Biochemist: The target is the albumin domain of serum albumin SDS-1 from Petromyzon marinus.

Target sequence: REDESFPHLKSRLCGGLNGLGEDAYRSHCVVYYTKRMGVVSLDHVEELANHCLRIVKQCCAEGAADDCLQTELAAVQEQVCTRMSEAKDVPLVGRCCALAGSERHDCFHHAGGVAEGEGAWPHALPVTSPPEYDSVTVCALHATANARLYDTLLWEFSRRYPSASDSHLIALANEFITGLTTCCLVEEEHGACLATLREDFK

Starting minibinder sequence: MSDLERLEEMIKEAARAQRAFHRAYLKGGAESPETQRAEAEFRRLEREMEEFGEEAAKSVSTPEEEALMAKFLHKIEILDEQYKLIKKQMQ

Here is the predicted structure of the unmutated complex.
């Protein structure tokens, strides 16, 4: 919408982190990038969400440099442009990455994530294919890498339902994990239980 | 069957009952009679499971039995934490 100064942006992001806490703030970062870059891999979305959280924690800390956000956001943009090849297939990202220096920063800043809701960065088209899970893989991941499982579910829901609210998508992922946890406790019923769970969330 | 085998079956019954409670909530909400009945059934099975677990623990003596009991206690802890999460979602 309208340009937001870095001090005003800092105040808004710091308020968001303080109000939500780290875990919820990061979850919103996952949803944010997924809705806009549905073709980008989960690995890259997780990297971006980790940076999203790290930057706000760092730049909102007492004693942070005045240009902390400007500096850190530019570094993330450079990483997107040089290390996330599939992100360039998103038209806006391709345009901004063709620019350099302050022009690139202004491109991303005006286009990506400054304005909430209806900003310059449109949501991606919904992915229509069903997510591919099997009970052995899902329950193994639940047992050994629960944070990764949560991110996977949130990413899969967000890329398929980008019109749903961030809060609803986060709630949906948590409710699905609640169901998975009980499904995975009964080893001989993993497959049947997972099938039922998928139907309940359609 | 042995005490540990029985405890394992009780854990499975409680897990199925908790799943049924969660499904009833998702379909009919916190106030539905089905949700309230399913919650009561889970709580009954949970109490029985926990009471039997205390008794079964008295007969655990071998390293193999200790490992199984630790595994089962962890699953019981998971059911308790998941119940709290479901209750929080219902608020």
């Amino acid at each position: 919408r309208e340009d937001e100064s870095f001090p005003h942006l800092k105040s808004r992001l710091c308020g968001g982190l303080n109000g939500l806490g780290e875990d919820a703030y990061r979850s919103h970062c996952v949803v944010y990038y997924t809705k806009r870059m549905g073709v980008v891999s989960l690995d890259h979305v997780e990297e971006l969400a980790n940076h999203c959280l790290r930057i706000v924690k760092q730049c909102c800390a007492e004693g942070a440099a005045d240009d902390c956000l400007q500096t850190e956001l530019a570094a993330v943009q450079e990483q997107v442009c040089t290390r996330m090849s599939e992100a360039k297939d998103v038209p806006l990202v391709g345009r901004c990455c063709a620019l350099a220096g302050s022009e690139r920063h202004d491109c991303f800043h005006h286009a990506g994530g400054v304005a909430e809701g209806e900003g310059a960065w449109p949501h991606a088209l919904p992915v229509t294919s069903p997510p591919e899970y099997d009970s052995v893989t899902v329950c193994a991941l639940h047992a050994t890498a629960n944070a990764r499982l949560y991110d996977t579910l949130l990413w899969e829901f967000s890329r398929r339902y980008p019109s749903a609210s961030d809060s609803h998508l986060i709630a949906l992922a948590n409710e699905f994990i609640t169901g998975l946890t009980t499904c995975c406790l009964v080893e001989e019923e993993h497959g049947a239980c997972l099938a039922t769970l998928r139907e309940d969330f359609k | 069957m042995s005490d540990l085998e029985r405890l394992e079956e009780m854990i499975k019954e409680a897990a199925r009952a908790q799943r049924a409670f969660h499904r009833a909530y998702l379909k009919g909400g916190a106030e539905s009679p089905e949700t309230q009945r399913a919650e009561a059934e889970f709580r009954r099975l949970e109490r029985e499971m926990e009471e039997f677990g205390e008794e079964a623990a008295k007969s655990v003596s071998t390293p193999e039995e200790e490992a199984l009991m630790a595994k089962f206690l962890h699953k019981i802890e998971i059911l308790d934490e998941q119940y709290k999460l479901i209750k929080k979602q219902m608020q």

Structural biologist: Every structure here is a computed model of binder and target together, so the binding outcomes are predictions, not measurements.

Biochemist: The first mutant changes binder His22 to Arg and Lys75 to Arg. What happens?

Structural biologist: It ranks lower than the start, which remains the working design. Neither binder can be placed reliably on the target, so contacts offer no explanation.

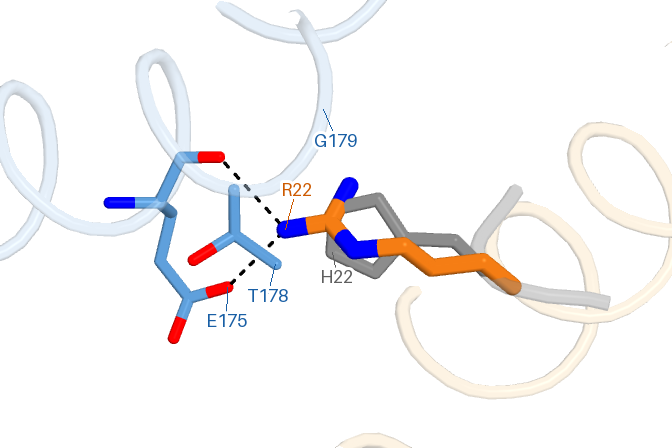
His22 to Arg near target Glu175, Thr178 and Gly179, with the old side chain gray, the new one orange and target residues blue. These views use one predicted model apiece and draw its polar contacts as dashes; some don't hold up in repeat predictions, and the text doesn't count them.

Biochemist: What about His22 to Asn, Leu26 to Phe and Ile78 to Val?

Structural biologist: The ranking is about the same. These replacements in helices 1 and 3 leave the placement uncertain and are not kept.

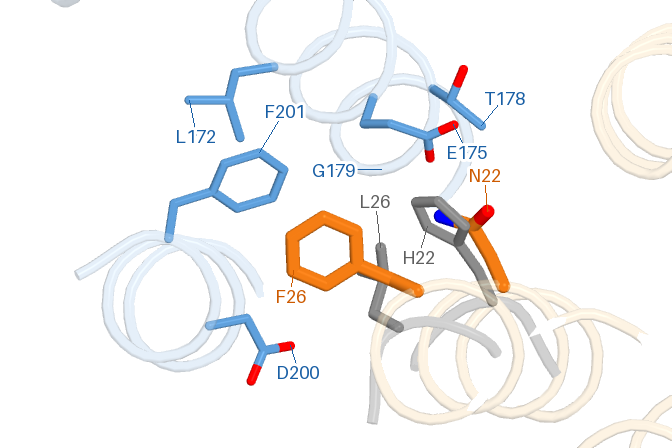
Leu26 to Phe and His22 to Asn near target Glu175, Thr178 and Phe201.

Biochemist: And Gln18 to Arg with Ile86 to Tyr?

Structural biologist: That mutant is predicted to bind worse. Both side chains grow, but there is no dependable model of what they meet.

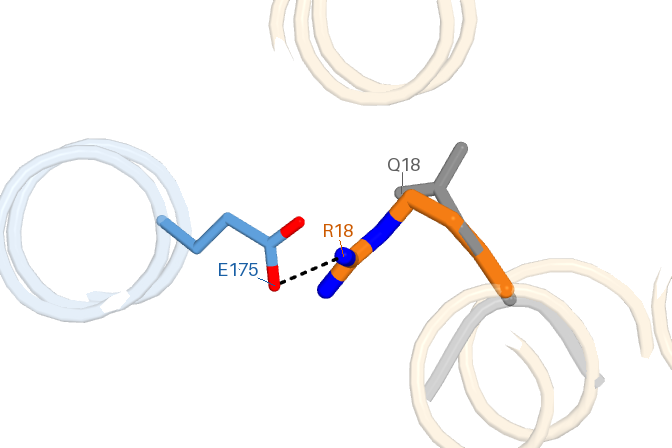
Gln18 to Arg near target Glu175, with the old binder overlaid on the new pose.

Biochemist: How do Lys75 to Phe and Ile86 to Thr fare, both in helix 3?

Structural biologist: They come out about level with the start. Contacts do emerge: Phe75 lies against target His142, Thr181, Cys184 and Leu185, and Thr86 hydrogen-bonds to target Asn174. With no gain in rank, neither is retained.

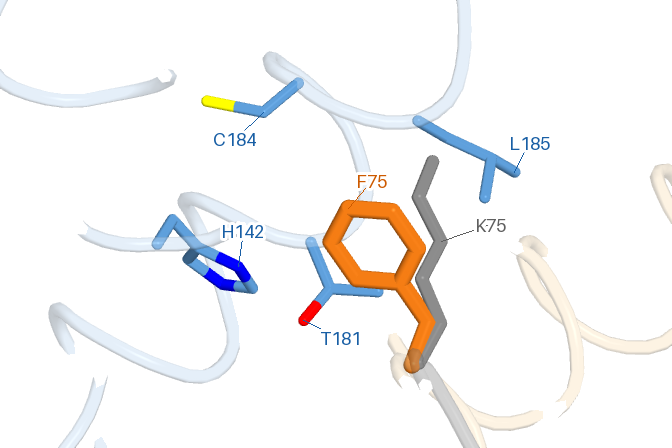
Lys75 to Phe near target His142, Thr181, Cys184 and Leu185, with the old binder overlaid on the new pose.

Biochemist: What follows from Arg19 to His and Gln82 to Tyr?

Structural biologist: The mutant is inferior by the score. Its placement is too uncertain to say why.

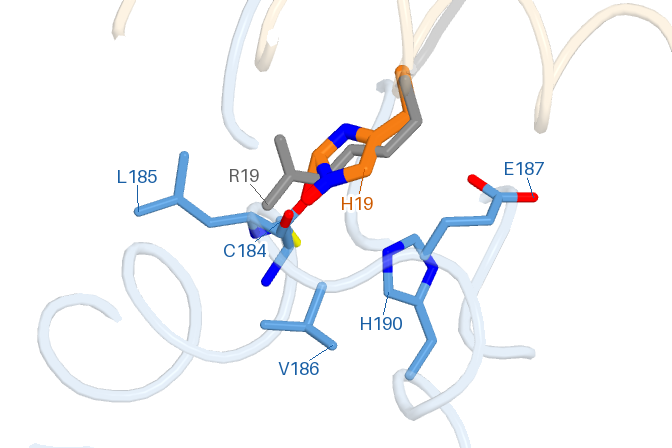
Arg19 to His near target Leu185, Val186 and Glu187, with the old binder overlaid on the new pose.

Biochemist: And Gln18 to Ser with Arg19 to Tyr, neighbors in helix 1?

Structural biologist: This pair comes out behind in the prediction, again without trustworthy contacts. The start is still the working design.

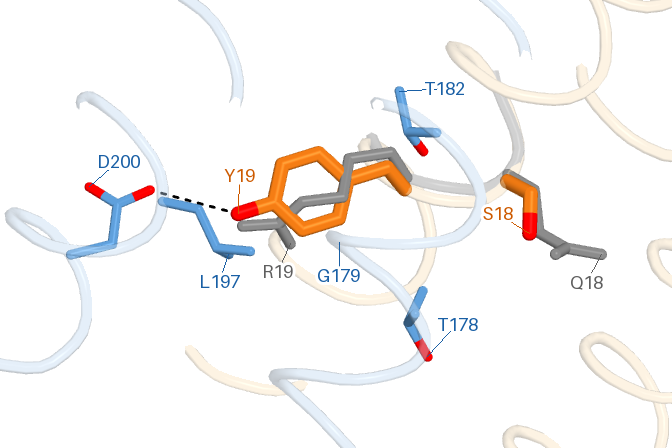
Arg19 to Tyr and Gln18 to Ser near target Thr178, Thr182 and Leu197, with the old binder overlaid on the new pose.

Biochemist: What do Glu51 to Ala and Gln89 to Arg do?

Structural biologist: The mutant is predicted to bind far better and becomes the working design. The binder now has a defined position. Arg89, in helix 3, lies along target Asn174 and Glu175, forming a salt bridge with Glu175 and hydrogen bonds to Thr178 and the Asn174 backbone. Arginine suits such a spot because it combines positive charge with several hydrogen-bond donors. Ala51, in helix 2, has no lasting target contact, so Arg89 is the likelier cause, though the two are not separated.

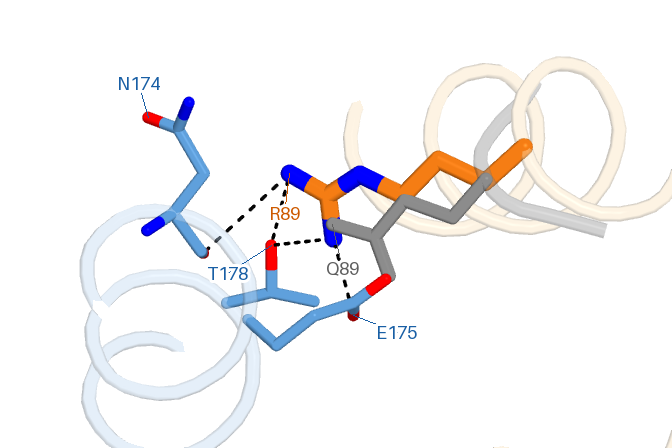
Gln89 to Arg near target Asn174, Glu175 and Thr178.

Biochemist: On that background, what about Ala38 to Leu, Met49 to Ala and Leu85 to Val?

Structural biologist: The rank hardly moves, and the working design stays. Binder positions 38 and 49 make no steady contact before or after, and Val85 only grazes target Thr178. Binder Gln18 trades packing against target Thr182 for a hydrogen bond.

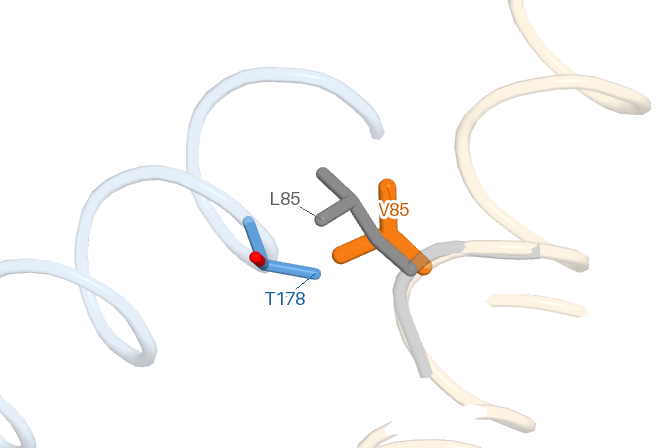
Leu85 to Val near target Thr178.

Biochemist: Suppose Met49 to Ala comes with Gln82 to Asn?

Structural biologist: That ranks higher, and both replacements carry forward. Like the longer glutamine, Asn82 hydrogen-bonds to the backbone of target Thr178 and rests against Thr178 and Thr181. Ala49 stays off the interface, while binder Arg19 gains contact with target Thr182. The shorter amide may let the helices settle more snugly, but such similar contacts explain little.

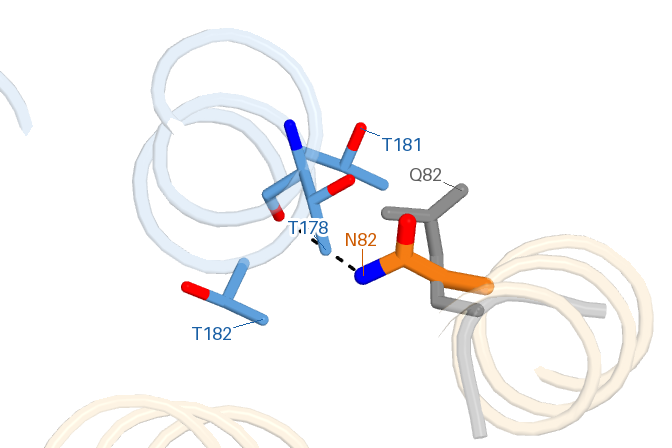
Gln82 to Asn near target Thr178, Thr181 and Thr182.

Biochemist: What of Met10 to Lys, Arg19 to Phe and Phe52 to Gln?

Structural biologist: They roughly tie with the working design and are dropped. Phe19 gives up arginine's salt bridge to target Asp200 and hydrogen bond to Thr196, and instead covers target Gly179, Thr182, Cys183, Cys193, Thr196 and Leu197. Broader packing may offset the lost polar bonds. Binder positions 10 and 52 do not engage the target.

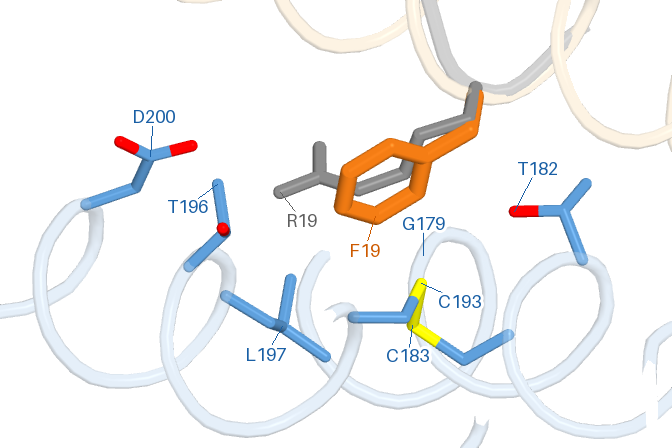
Arg19 to Phe near target Thr182, Cys183, Cys193, Leu197 and Asp200.

Biochemist: And Arg19 to Phe with His74 to Arg and Leu85 to Val?

Structural biologist: This mutant comes out slightly ahead in the prediction and becomes the working design. Phe19 makes the same trade, laying its ring on that largely nonpolar patch. Arg74 has no stable contact, and Val85 brushes target Thr178. Binder His22 gains packing against target Glu175, and binder Arg23 shifts its packing from target Asp200 to Thr196. The small gain cannot be assigned to one replacement.

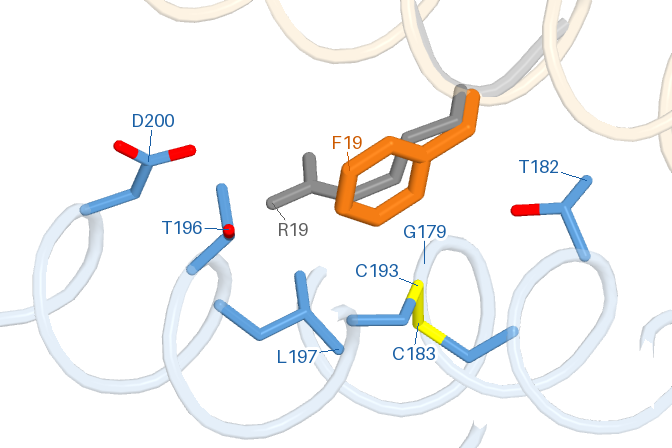
Arg19 to Phe near target Gly179, Cys183, Cys193, Thr196 and Leu197.

Biochemist: How about Phe19 to Gln, Arg23 to Phe and Arg89 to Tyr?

Structural biologist: It ranks far lower and is discarded. The binder no longer has a reliable position. The ring at 19 is gone, along with the arginines that pair with target Asp200 and Glu175, so it plausibly loses several anchors at once.

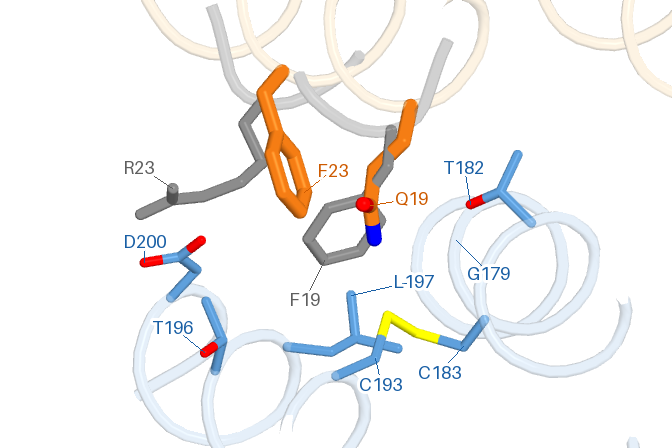
Phe19 to Gln and Arg23 to Phe near target Thr182, Thr196, Leu197 and Asp200.

Biochemist: What happens with Lys75 to Phe and Ile78 to Met?

Structural biologist: The pair is far inferior by the score. Phe75 still meets target Leu185, but Met78 only skims Leu185 and Thr181, whereas isoleucine sits against Leu185. Binder Lys12 also loses contact with target Val186, and binder Phe19 with target Cys183. Flexible methionine may fit less well than branched isoleucine, although Phe75 could contribute.

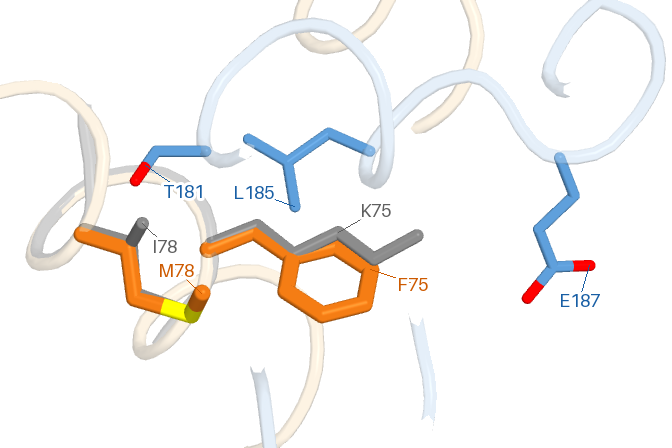
Lys75 to Phe and Ile78 to Met near target Thr181, Leu185 and Glu187.

Biochemist: And Ile86 to Ala with Arg89 to Ser?

Structural biologist: That mutant is predicted to bind far worse. Ala86 scarcely reaches target Thr178, where isoleucine rests, and Ser89 loses the whole network with target Asn174, Glu175 and Thr178. Binder His22 also lets go of target Glu175 and hydrogen-bonds to Thr178 instead. Both new side chains seem too short for this site.

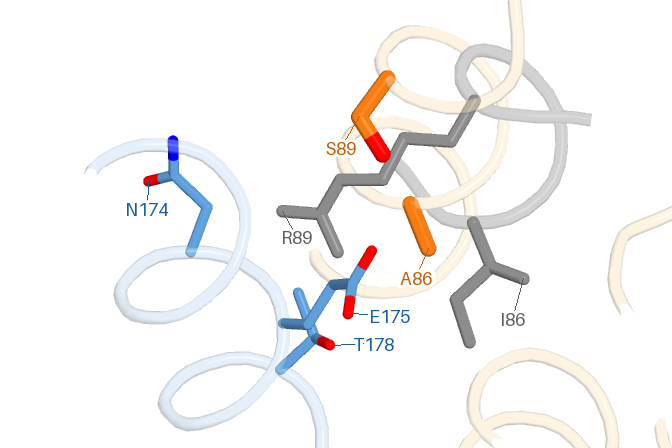
Arg89 to Ser and Ile86 to Ala near target Asn174, Glu175 and Thr178.

Biochemist: Phe19 to Arg and Asn82 to Gln restore two starting residues. With what result?

Structural biologist: The mutant falls far behind in the prediction. Arg19 regains its salt bridge to target Asp200 but touches only Cys193 and Leu197 of the ring's patch, and binder Ala15 loses target Leu185. Gln82 keeps the backbone hydrogen bond. Reduced packing may matter, though the contacts do not fully explain so large a drop.

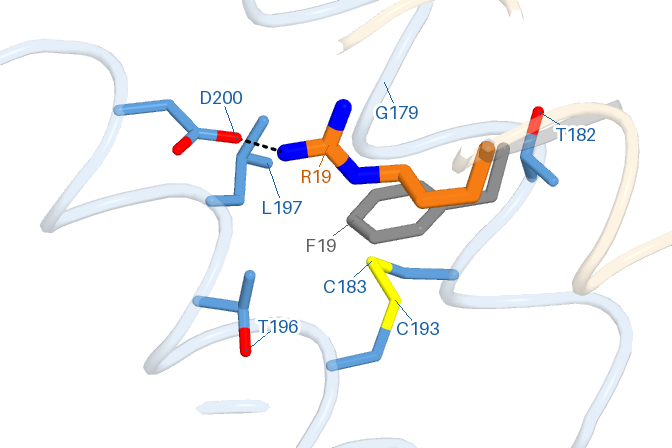
Phe19 to Arg near target Cys193, Leu197 and Asp200.

Biochemist: What about Lys12 to Trp and Ile86 to Thr?

Structural biologist: It ranks far lower, and its placement becomes uncertain. In the working design, Lys12 lies against target Val186 and forms a salt bridge with Glu188. Bulky, neutral tryptophan cannot supply that charge, and Thr86 offers target Thr178 less nonpolar surface. Either could be responsible.

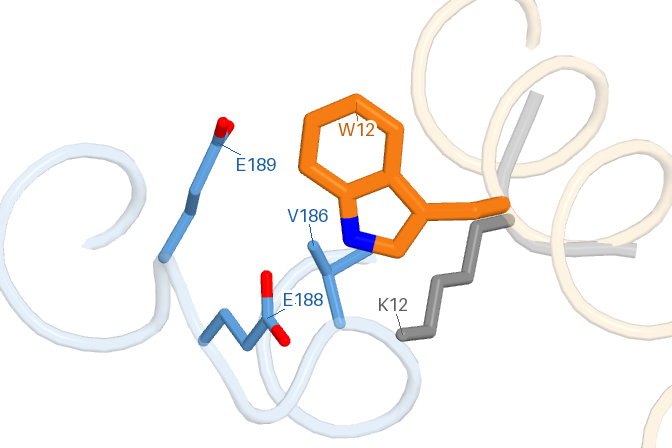
Lys12 to Trp near target Val186, Glu188 and Glu189.

Biochemist: And Phe19 to Leu, Lys75 to Tyr and Ile86 to Tyr?

Structural biologist: The mutant is inferior by the score, so the working design stands. The binder sits differently: Leu19 leaves the ring's patch for target Glu175 and Thr178, and Tyr86 meets target Asn174 instead of Thr178. Tyr75 keeps target Leu185 and adds His142 and Cys184, hydrogen-bonding to the latter's backbone. These additions apparently do not repay what is lost.

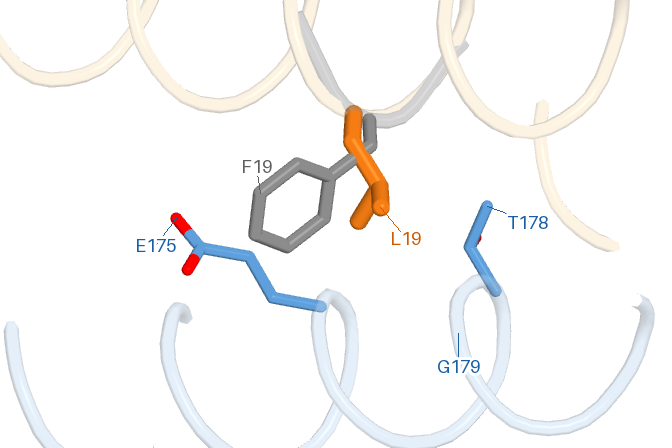
Phe19 to Leu near target Glu175, Thr178 and Gly179, with the old binder overlaid on the new pose.

Biochemist: How do Met10 to Lys, Val60 to Pro and Phe72 to Tyr fare?

Structural biologist: They rank about even and are not adopted. None of these positions, in helix 1, a loop and helix 3, holds a target contact before or after. Elsewhere, binder Lys75 gains a hydrogen bond to the backbone of target Leu185, while binder Phe19 and Leu26 lose target Thr182 and Phe201, respectively.

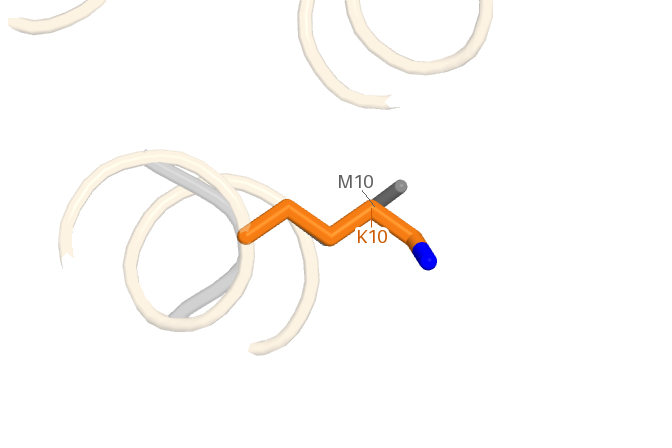
Met10 to Lys, with no target residue close enough to be drawn.

Biochemist: Which design is best overall?

Structural biologist: The working design, which is predicted to bind far better than the start and has a confidently modeled interface. It carries Arg19 to Phe, Met49 to Ala, Glu51 to Ala, His74 to Arg, Gln82 to Asn, Leu85 to Val and Gln89 to Arg.

Final sequence: MSDLERLEEMIKEAARAQFAFHRAYLKGGAESPETQRAEAEFRRLEREAEAFGEEAAKSVSTPEEEALMAKFLRKIEILDENYKVIKKRMQ

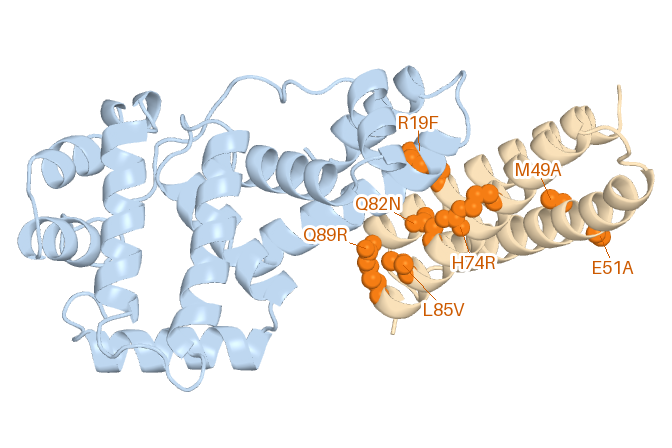
The whole final complex, with the target pale blue, the binder pale orange and side chains that differ from the start as orange spheres.

Biochemist: So what does this target want from a binder?

Structural biologist: The predictions favor a packed center flanked by positive charges, presented by binder helices 1 and 3. Because the replacements come in groups, individual preferences are inferences. The strongest case is for arginine at 89, reaching target Asn174, Glu175 and Thr178. Binder Lys12, Arg16 and Arg23 add salt bridges to target Glu188, Glu189 and Asp200, respectively.

In the center, the models lean toward phenylalanine at 19, over the patch around target Cys183, Cys193 and Leu197, and a short amide at 82 for the backbone of target Thr178. They favor keeping isoleucine at 78, which joins binder Ala15, Lys75 and Leu79 around target Leu185, and at 86, against target Thr178. Binder His22 and Leu26 cover target Glu175.

The combinations to avoid, by these predictions, are those that remove the charge at 12, 23 or 89, give up the ring at 19, shrink or enlarge Ile86, or pair Phe75 with Met78. Changing only positions away from the interface brings no predicted gain in the one mutant that does so.